Nanobody design against a Spirochaetia MIP18 family-like domain

The target, a MIP18 family-like domain-containing protein from Spirochaetia (possibly one domain of it): MSSLENSIDAKLRTILDPEVGLNIVDLGLVNRVSVKEGDIYIEMTLTSPGCPVGPLILEEVESTLKAEWPEYEVILSLVFDPPWSPERISQEGRKALQL

The starting binder, a nanobody (VHH): QVQLVETGGGLVQPGGSLKLSCAASGSISNFEWIGWYRQAPGKQRELVATMFSDGSTYSEDSVKGRFTISRDNAKNTVYLQMNSLKPEDTAVYYCNAADNEETLRRYWGQGTQVTVSS

Predicted complex (target, then binder):
Amino acid sequence: MSSLENSIDAKLRTILDPEVGLNIVDLGLVNRVSVKEGDIYIEMTLTSPGCPVGPLILEEVESTLKAEWPEYEVILSLVFDPPWSPERISQEGRKALQL
Amino acid sequence: QVQLVETGGGLVQPGGSLKLSCAASGSISNFEWIGWYRQAPGKQRELVATMFSDGSTYSEDSVKGRFTISRDNAKNTVYLQMNSLKPEDTAVYYCNAADNEETLRRYWGQGTQVTVSS
């Protein structure tokens, strides 16, 4: 992962799922971060396709990354195959949720 | 490219009603979601109500029971019926939609002003 991709990952960790109270990276919503020629690509999922806070999360991802890296286009992909499952919650996320 | 145009805003007294319309230039049946945000002066934009592709809806707690989202697929239009309006509902209301073809594409309207004042 490049230095810029590491910085994007760190910024994504500041974004919370308001239903769960866990950042979207530790919750397992970010599948992939990549950067190509002035574009930031984020492949994401949600806990379900009908997640009521999904539009808020995706808006916050785009606006947060645009604010930090305004010279980059932010391109989102939303995928549900494979579907999200609790196994995707990181070890840090499990600690934060006191599992 | 999809265009969204809001209409129906205006000035209304507390307790009044308005119905906002969001007309889409393309078919709304293929959106992952379509709905309404609002932004009051000096505040962050907030989600008001959303309709998802499966027909389910979501409304923010502050508007539940007062605002109803609905659609007319034949007219490619989504509506926000706003009842029992309060001064705190004063904002610019924006239509927002997303499709998910190869990438997630989100669309915003230019907004329509709603003012609730005596």
């Amino acid at each position: 992962m490049s230095s810029l991709e590491n910085s994007i990952d760190a910024k994504l960790r500041t974004i919370l799922d308001p239903e769960v109270g866990l950042n979207i990276v530790d919750l397992g919503l970010v599948n992939r971060v990549s950067v190509k020629e002035g574009d930031i690509y984020i492949e994401m999922t949600l806990t379900s396709p009908g997640c009521p806070v999904g539009p808020l999360i995706l808006e916050e991802v785009e606006s947060t990354l645009k604010a930090e890296w305004p010279e980059y286009e932010v391109i989102l992909s939303l995928v549900f195959d494979p579907p999200w499952s609790p196994e995707r919650i990181s070890q840090e996320g499990r600690k934060a949720l006191q599992l | 490219q999809v265009q969204l145009v809001e209409t129906g805003g205006g000035l209304v007294q507390p307790g009044g009603s308005l119905k906002l319309s969001c007309a889409a230039s393309g078919s709304i049946s293929n959106f992952e979601w379509i709905g309404w945000y609002r932004q009051a002066p000096g505040k962050q934009r907030e989600l008001v109500a959303t309709m998802f592709s499966d027909g389910s809806t979501y409304s923010e707690d502050s508007v539940k029971g007062r605002f109803t989202i609905s659609r007319d697929n034949a007219k490619n239009t989504v509506y926000l019926q706003m009842n029992s309006l309060k001064p705190e509902d004063t904002a610019v209301y924006y239509c927002n939609a997303a499709d998910n073809e190869e990438t997630l594409r989100r669309y915003w309207g230019q907004g329509t002003q709603v003012t609730v004042s005596s």

The site on the target had three parts: a loop region including Pro49, Gly50 and Pro52, a helical stretch carrying Pro55, Leu56, Leu58, Glu59 and Glu62, and a strand from Ile75 to Leu78, with Phe80 just beyond it. The starting nanobody met the helix with Trp33 of CDR1, Phe52 of CDR2, Arg106 of CDR3 and the framework residues Tyr37, Arg45 and Leu47. Its Tyr58 lay on the target's Pro52, and its Asn100, Thr103 and Leu104 ran along the strand. Numbering is sequential along each chain and follows no antibody scheme.

All structures and binding effects here were predicted, not measured, and may be mistaken. Each mutant was built on the best design up to that point, called the baseline, and compared with it.

E32Y likely made the nanobody a tighter binder than the starting design. Glu32, in CDR1, had only grazed the target's Phe80. Tyr32 lay against the target's Pro49, Leu78 and Phe80 and formed a hydrogen bond to the backbone of Pro49. A ring with a polar tip presumably suited this greasy patch and its exposed backbone better than a carboxylate did. The mutant became the baseline.

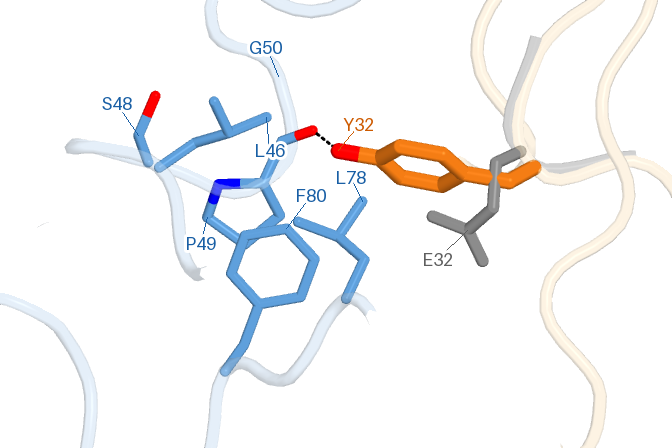
E32Y near the target's Pro49, Leu78 and Phe80, with the old side chain in gray, the new one in orange and target residues in blue. In every panel, a dashed line is a polar contact in that particular model; the text goes by what most predictions agree on, which may be fewer bonds.

When T103Q+R106Y was applied, predicted binding fell sharply. In the baseline's CDR3, Thr103 rested on the target's Ile75, while Arg106 lay along Glu59 and formed a salt bridge with Glu62. The mutant could not be placed reliably on the target, so there were no new contacts to read. Losing the charge pair or fitting in a rigid ring may have hurt, but the two changes could not be separated, and both were dropped.

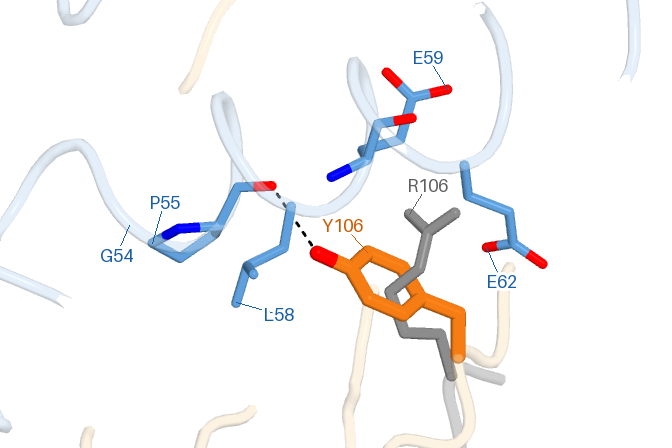
R106Y beside the target's Leu58, Glu59 and Glu62.

Against the baseline, Y32W lost on predicted affinity. Trp32 kept the hydrogen bond to the backbone of the target's Pro49 and the contacts with Leu78 and Phe80. It also reached Leu46 and Leu58, but no longer lay against Pro49 itself. The contacts did not clearly explain the loss, though the larger ring may have fitted less comfortably. Tyr32 stayed.

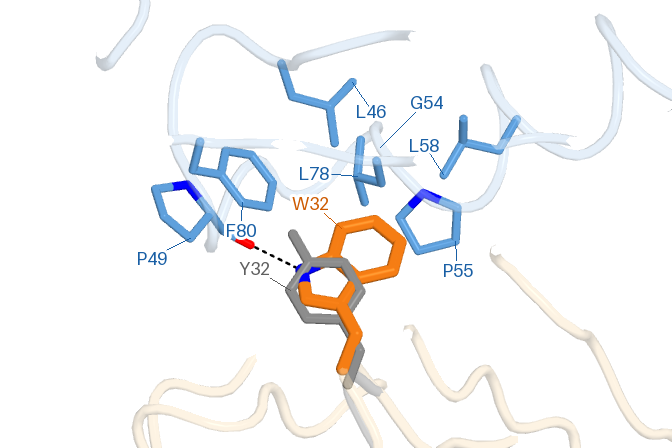
Y32W among the target's Leu46, Pro49, Leu58, Leu78 and Phe80.

For L104N, the computed binding was weaker than the baseline's. Leu104, in CDR3, had touched the target's Leu58 and Leu76 and paired backbone to backbone with Leu76. Asn104 lost the leucine contacts, and its backbone bonded to the target's Ser77 instead. The rest of the nanobody shifted too: Trp33 picked up the target's Leu46, Gly54 and Leu78, but Tyr32 lost its hydrogen bond, and Tyr37 and Tyr58 came off the target's Leu56 and Pro52. This suggested that a hydrophobic side chain between helix and strand helped set the whole pose. Leu104 was retained.

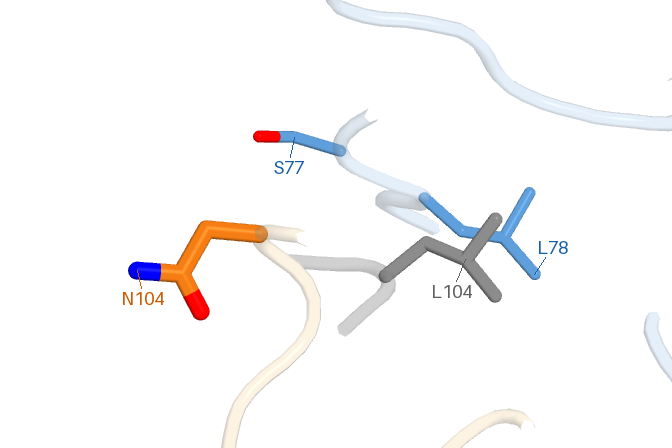
L104N with the target's Ser77 and Leu78, the old binder laid onto the new pose.

Per the model, N100G probably impaired recognition of the target severely. Asn100, in CDR3, had formed a hydrogen bond to the backbone of the target's Leu78, and with glycine there no dependable complex emerged. Glycine has no side chain to make that bond and also loosens a loop, and either effect could have unsettled CDR3 on the strand. The change was discarded.

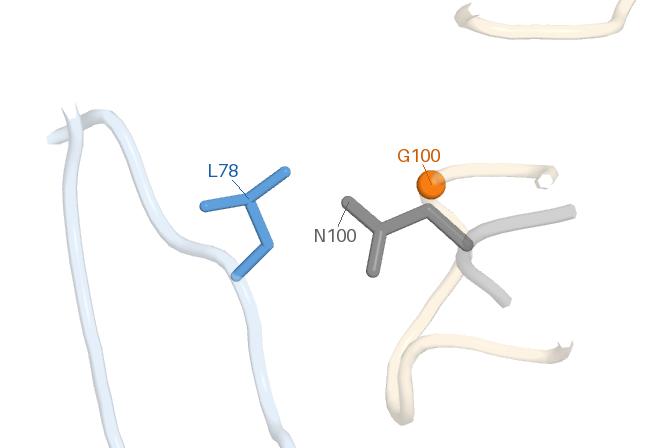
N100G next to the target's Leu78.

Y58I likely made the nanobody a looser binder than the baseline. Both side chains at this CDR2 position touched the target's Pro52. Elsewhere, the binder's Arg106 gained contact with the target's Glu62, and its Tyr37 lost Leu56. Flat aromatic rings stack well on proline, so a branched isoleucine may have been a poorer partner for the same residue. Tyr58 was kept.

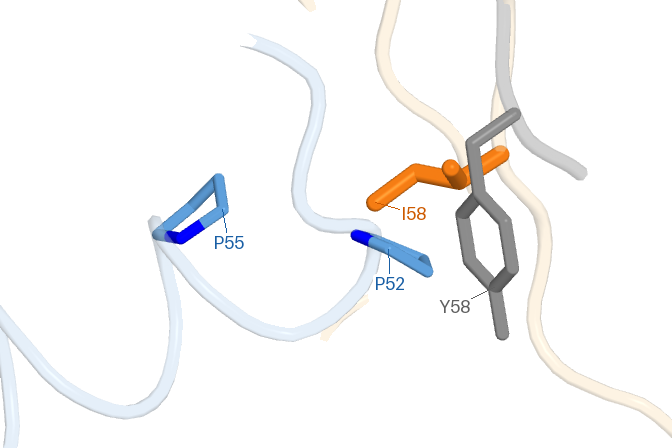
Y58I by the target's Pro52 and Pro55.

With E102L+T103K applied, binding was predicted to go down. Glu102, in CDR3, had only brushed the target's Ser77, and Leu102 found no lasting partner. Lys103 rested on the target's Ile75 as threonine had, while the binder's Tyr37 lost its contact with Leu56. Neither new side chain added anything visible, and the loss could not be assigned to one of them. The baseline was unchanged.

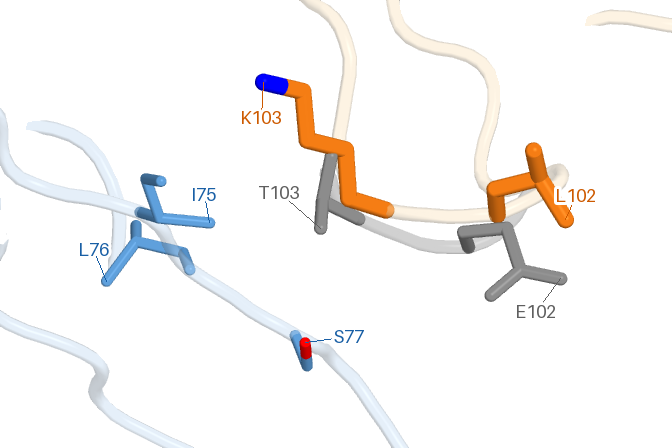
E102L+T103K along the target's Ile75, Leu76 and Ser77.

Against the baseline, W33Y won on predicted affinity. Trp33, in CDR1, had covered the target's Pro55 and Leu58, whereas Tyr33 touched only Pro55. An aromatic ring still faced the proline, but the contacts did not account for the gain. Tyr33 joined Tyr32 in the new baseline.

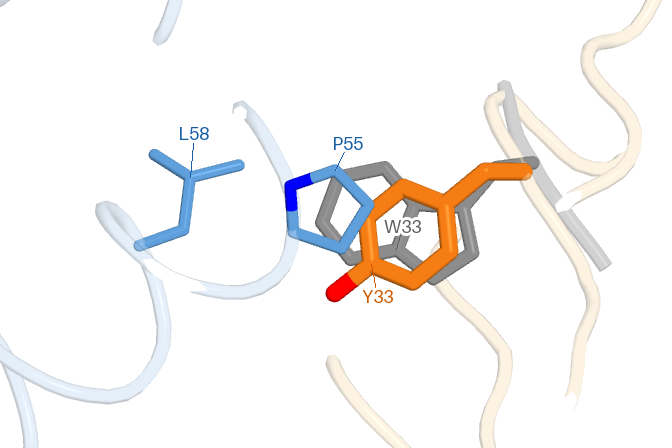
W33Y facing the target's Pro55 and Leu58.

The modelled binding of F52S+L104R was far weaker than that of the baseline. The binder's Phe52 had sat against the target's Gly50, and its Leu104 against Leu58, Leu76 and Leu78, with the backbone pairing to Leu76. No trustworthy binding mode was found for the mutant. A charge among leucines would be costly, in keeping with the L104N result, but the loss of the CDR2 ring could have contributed as well. Neither change was carried forward.

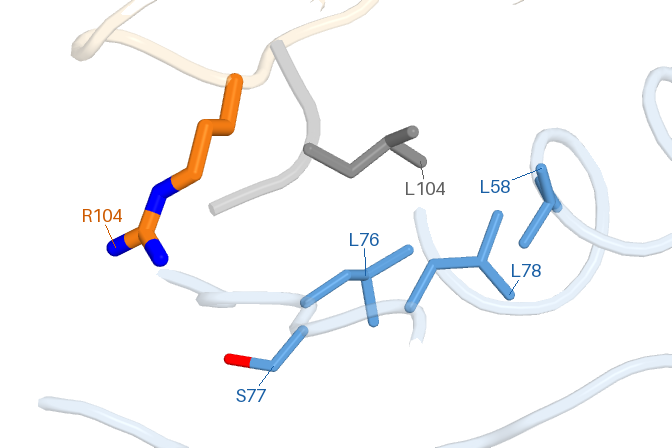
L104R among the target's Leu58, Leu76 and Leu78, the mutant laid onto the earlier design's pose.

According to the model, Y32I probably impaired recognition. Ile32 made only glancing contact with the target's Leu78, giving up the hydrogen bond to Pro49 and the packing against Pro49 and Phe80. The binder's Tyr33 gained contact with the target's Leu58, evidently not enough to compensate. Taken with glutamate and tryptophan, this suggested that position 32 needed tyrosine's particular reach and shape as well as hydrophobicity. Tyr32 again stayed.

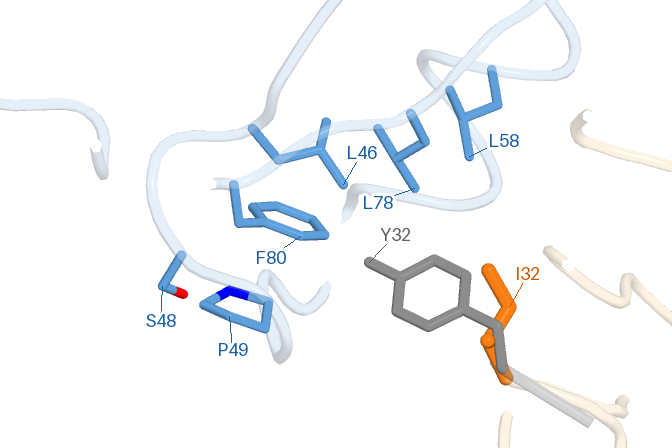
Y32I near the target's Pro49, Leu78 and Phe80.

N100S likely made the nanobody a much looser binder. Ser100 scarcely reached the target's Leu78, and the hydrogen bond to its backbone was gone, although the binder's Tyr32 gained contacts with the target's Leu46 and Leu58. Serine can form hydrogen bonds but is shorter than asparagine. Since both serine and glycine fared badly, the amide's bond to the strand seemed the likeliest thing missing. Asn100 was retained.

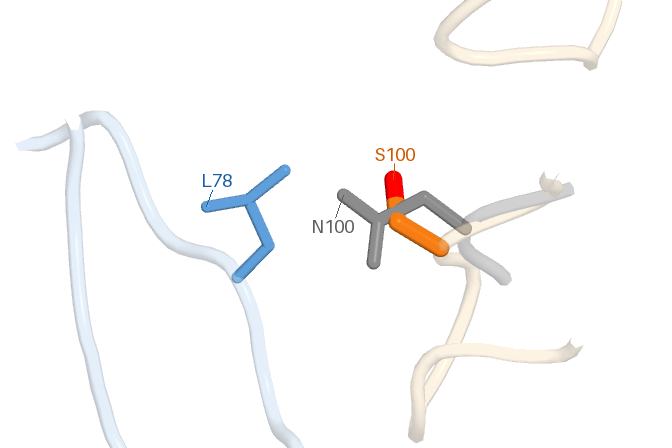
N100S next to the target's Leu78.

When R106N was applied, computed binding dropped steeply. Arg106 had lain along the target's Glu59 and formed salt bridges with Glu59 and Glu62. Asn106 offered only a hydrogen bond to Glu62, and the binder's Phe52 lost touch with the target's Gly50. The short amide gave up both the charge and the packing against the helix, and this mutant alone could not show which mattered more. It was set aside.

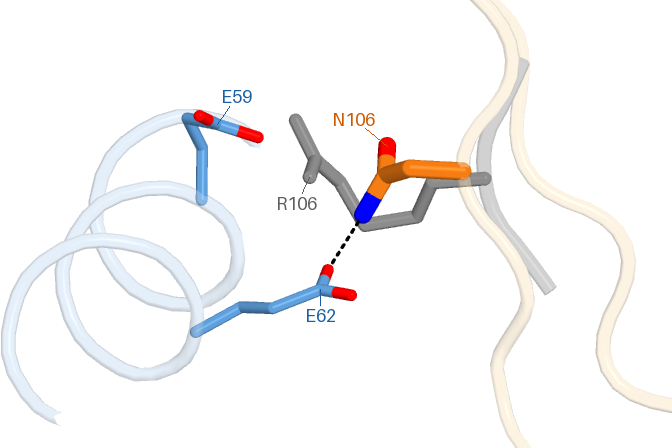
R106N beside the target's Glu59 and Glu62.

Against the baseline, F52D lost on predicted affinity. Phe52 had rested on the target's Gly50, which Asp52 hardly reached, and the binder's Tyr32 lost its packing against Pro49. This stretch of the target is rich in proline and glycine and has no positive side chain, so a carboxylate probably paid for shedding water and got little back. The change was not kept.

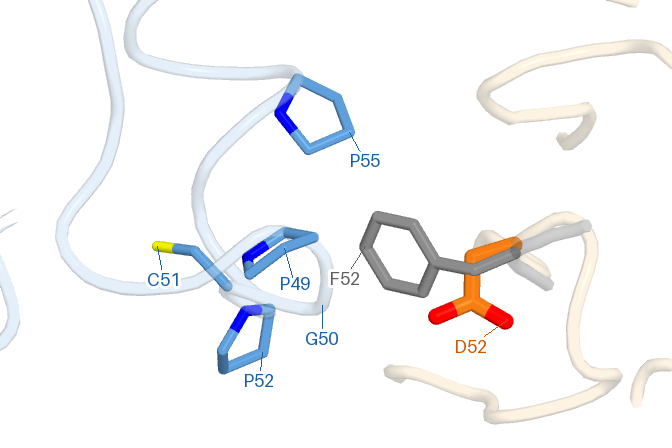
F52D by the target's Pro49, Gly50, Pro52 and Pro55.

For Y33W+R106I, the predicted binding was stronger than the baseline's. The restored Trp33 again covered the target's Pro55 and Leu58. Ile106 lay against Glu59 without any salt bridge, and the binder's Phe52 lost contact with the target's Gly50. This mutant differed from the earlier E32Y baseline only by R106I, and it beat a design that had already beaten that one, so isoleucine appeared to improve on arginine, at least alongside Trp33. The salt bridges were thus dispensable, perhaps because a compact side chain sat well on the nonpolar stem of the glutamate. Both changes went into the baseline.

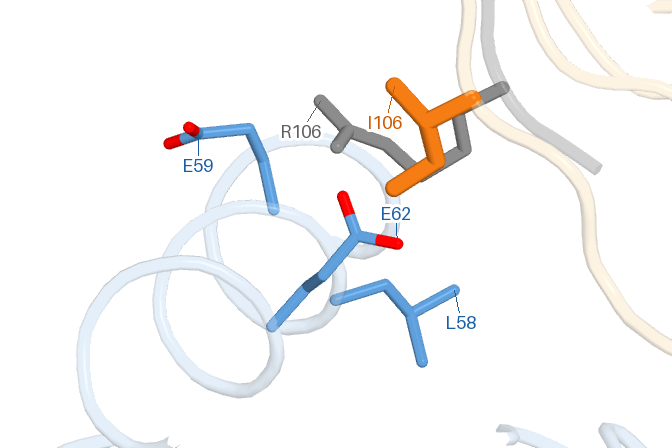
R106I beside the target's Leu58, Glu59 and Glu62.

Per the model, F52L probably enhanced recognition. In this baseline Phe52 touched the target's Pro52 and Pro55, whereas Leu52 touched Gly50 and Pro55. Other binder residues gained contacts too: Arg45 formed a salt bridge with the target's Glu59, Leu47 met Leu56, and Tyr58 met Val53. A smaller side chain that was still hydrophobic, unlike aspartate, may have let this face of the nanobody settle closer to the helix. The mutant became the baseline.

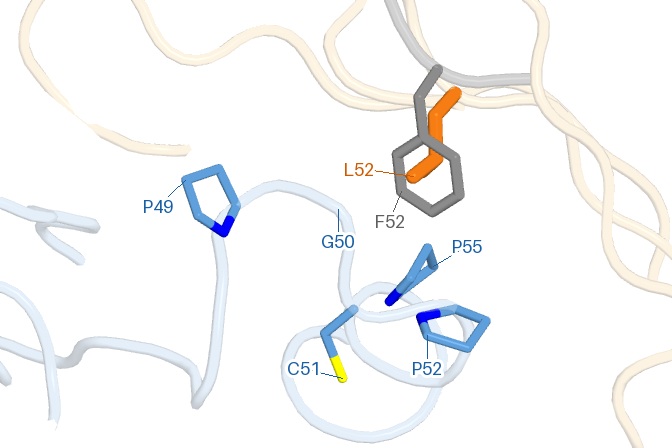
F52L by the target's Gly50, Pro52 and Pro55.

I106M likely made the nanobody a far looser binder than the baseline. Ile106 had lain against the target's Glu59 and Glu62, while Met106 touched Leu58 and Glu59 and left Glu62. That modest shift hardly explained so large a loss. Hydrophobicity alone was evidently insufficient, and isoleucine's stiff, branched shape may have been what counted. Ile106 stayed.

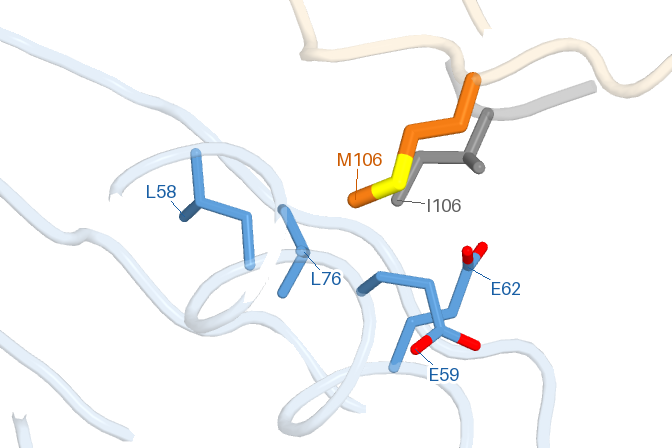
I106M among the target's Leu58, Glu59, Glu62 and Leu76.

The best design overall was the baseline produced by F52L, which differed from the start by E32Y+F52L+R106I. It was predicted to bind far better than the starting nanobody, and its interface was modelled with confidence.

Its sequence: QVQLVETGGGLVQPGGSLKLSCAASGSISNFYWIGWYRQAPGKQRELVATMLSDGSTYSEDSVKGRFTISRDNAKNTVYLQMNSLKPEDTAVYYCNAADNEETLRIYWGQGTQVTVSS

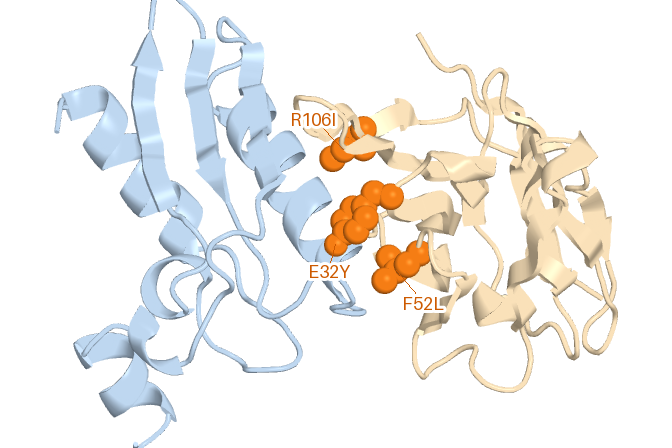
The whole final complex, with the target in pale blue, the binder in pale orange and the side chains that differ from the start as orange spheres.

Overall, the predictions favored a largely hydrophobic binder surface anchored by hydrogen bonds to the target's backbone. Along the strand, they favored the binder's Asn100 bonding to the target's Leu78, and its Leu104 pairing with Leu76 while touching Leu58. At the target's loop, they favored Tyr32 bonding to Pro49, a medium-sized hydrophobic residue such as Leu52 against Gly50 and Pro55, and the ring of Tyr58 on Pro52. On the helix, they favored an aromatic residue at binder position 33 over the target's Pro55, and Ile106 against Glu59 and Glu62, with the framework's Arg45 supplying a salt bridge to Glu59.

The predictions weighed most heavily against shortening the binder's Asn100 and against asparagine or methionine at its position 106. They also disfavored a polar residue at 104, aspartate at 52, isoleucine at 58, and glutamate, isoleucine or tryptophan at 32. Side-chain fit appeared to matter more than touching additional target residues or pairing every target charge.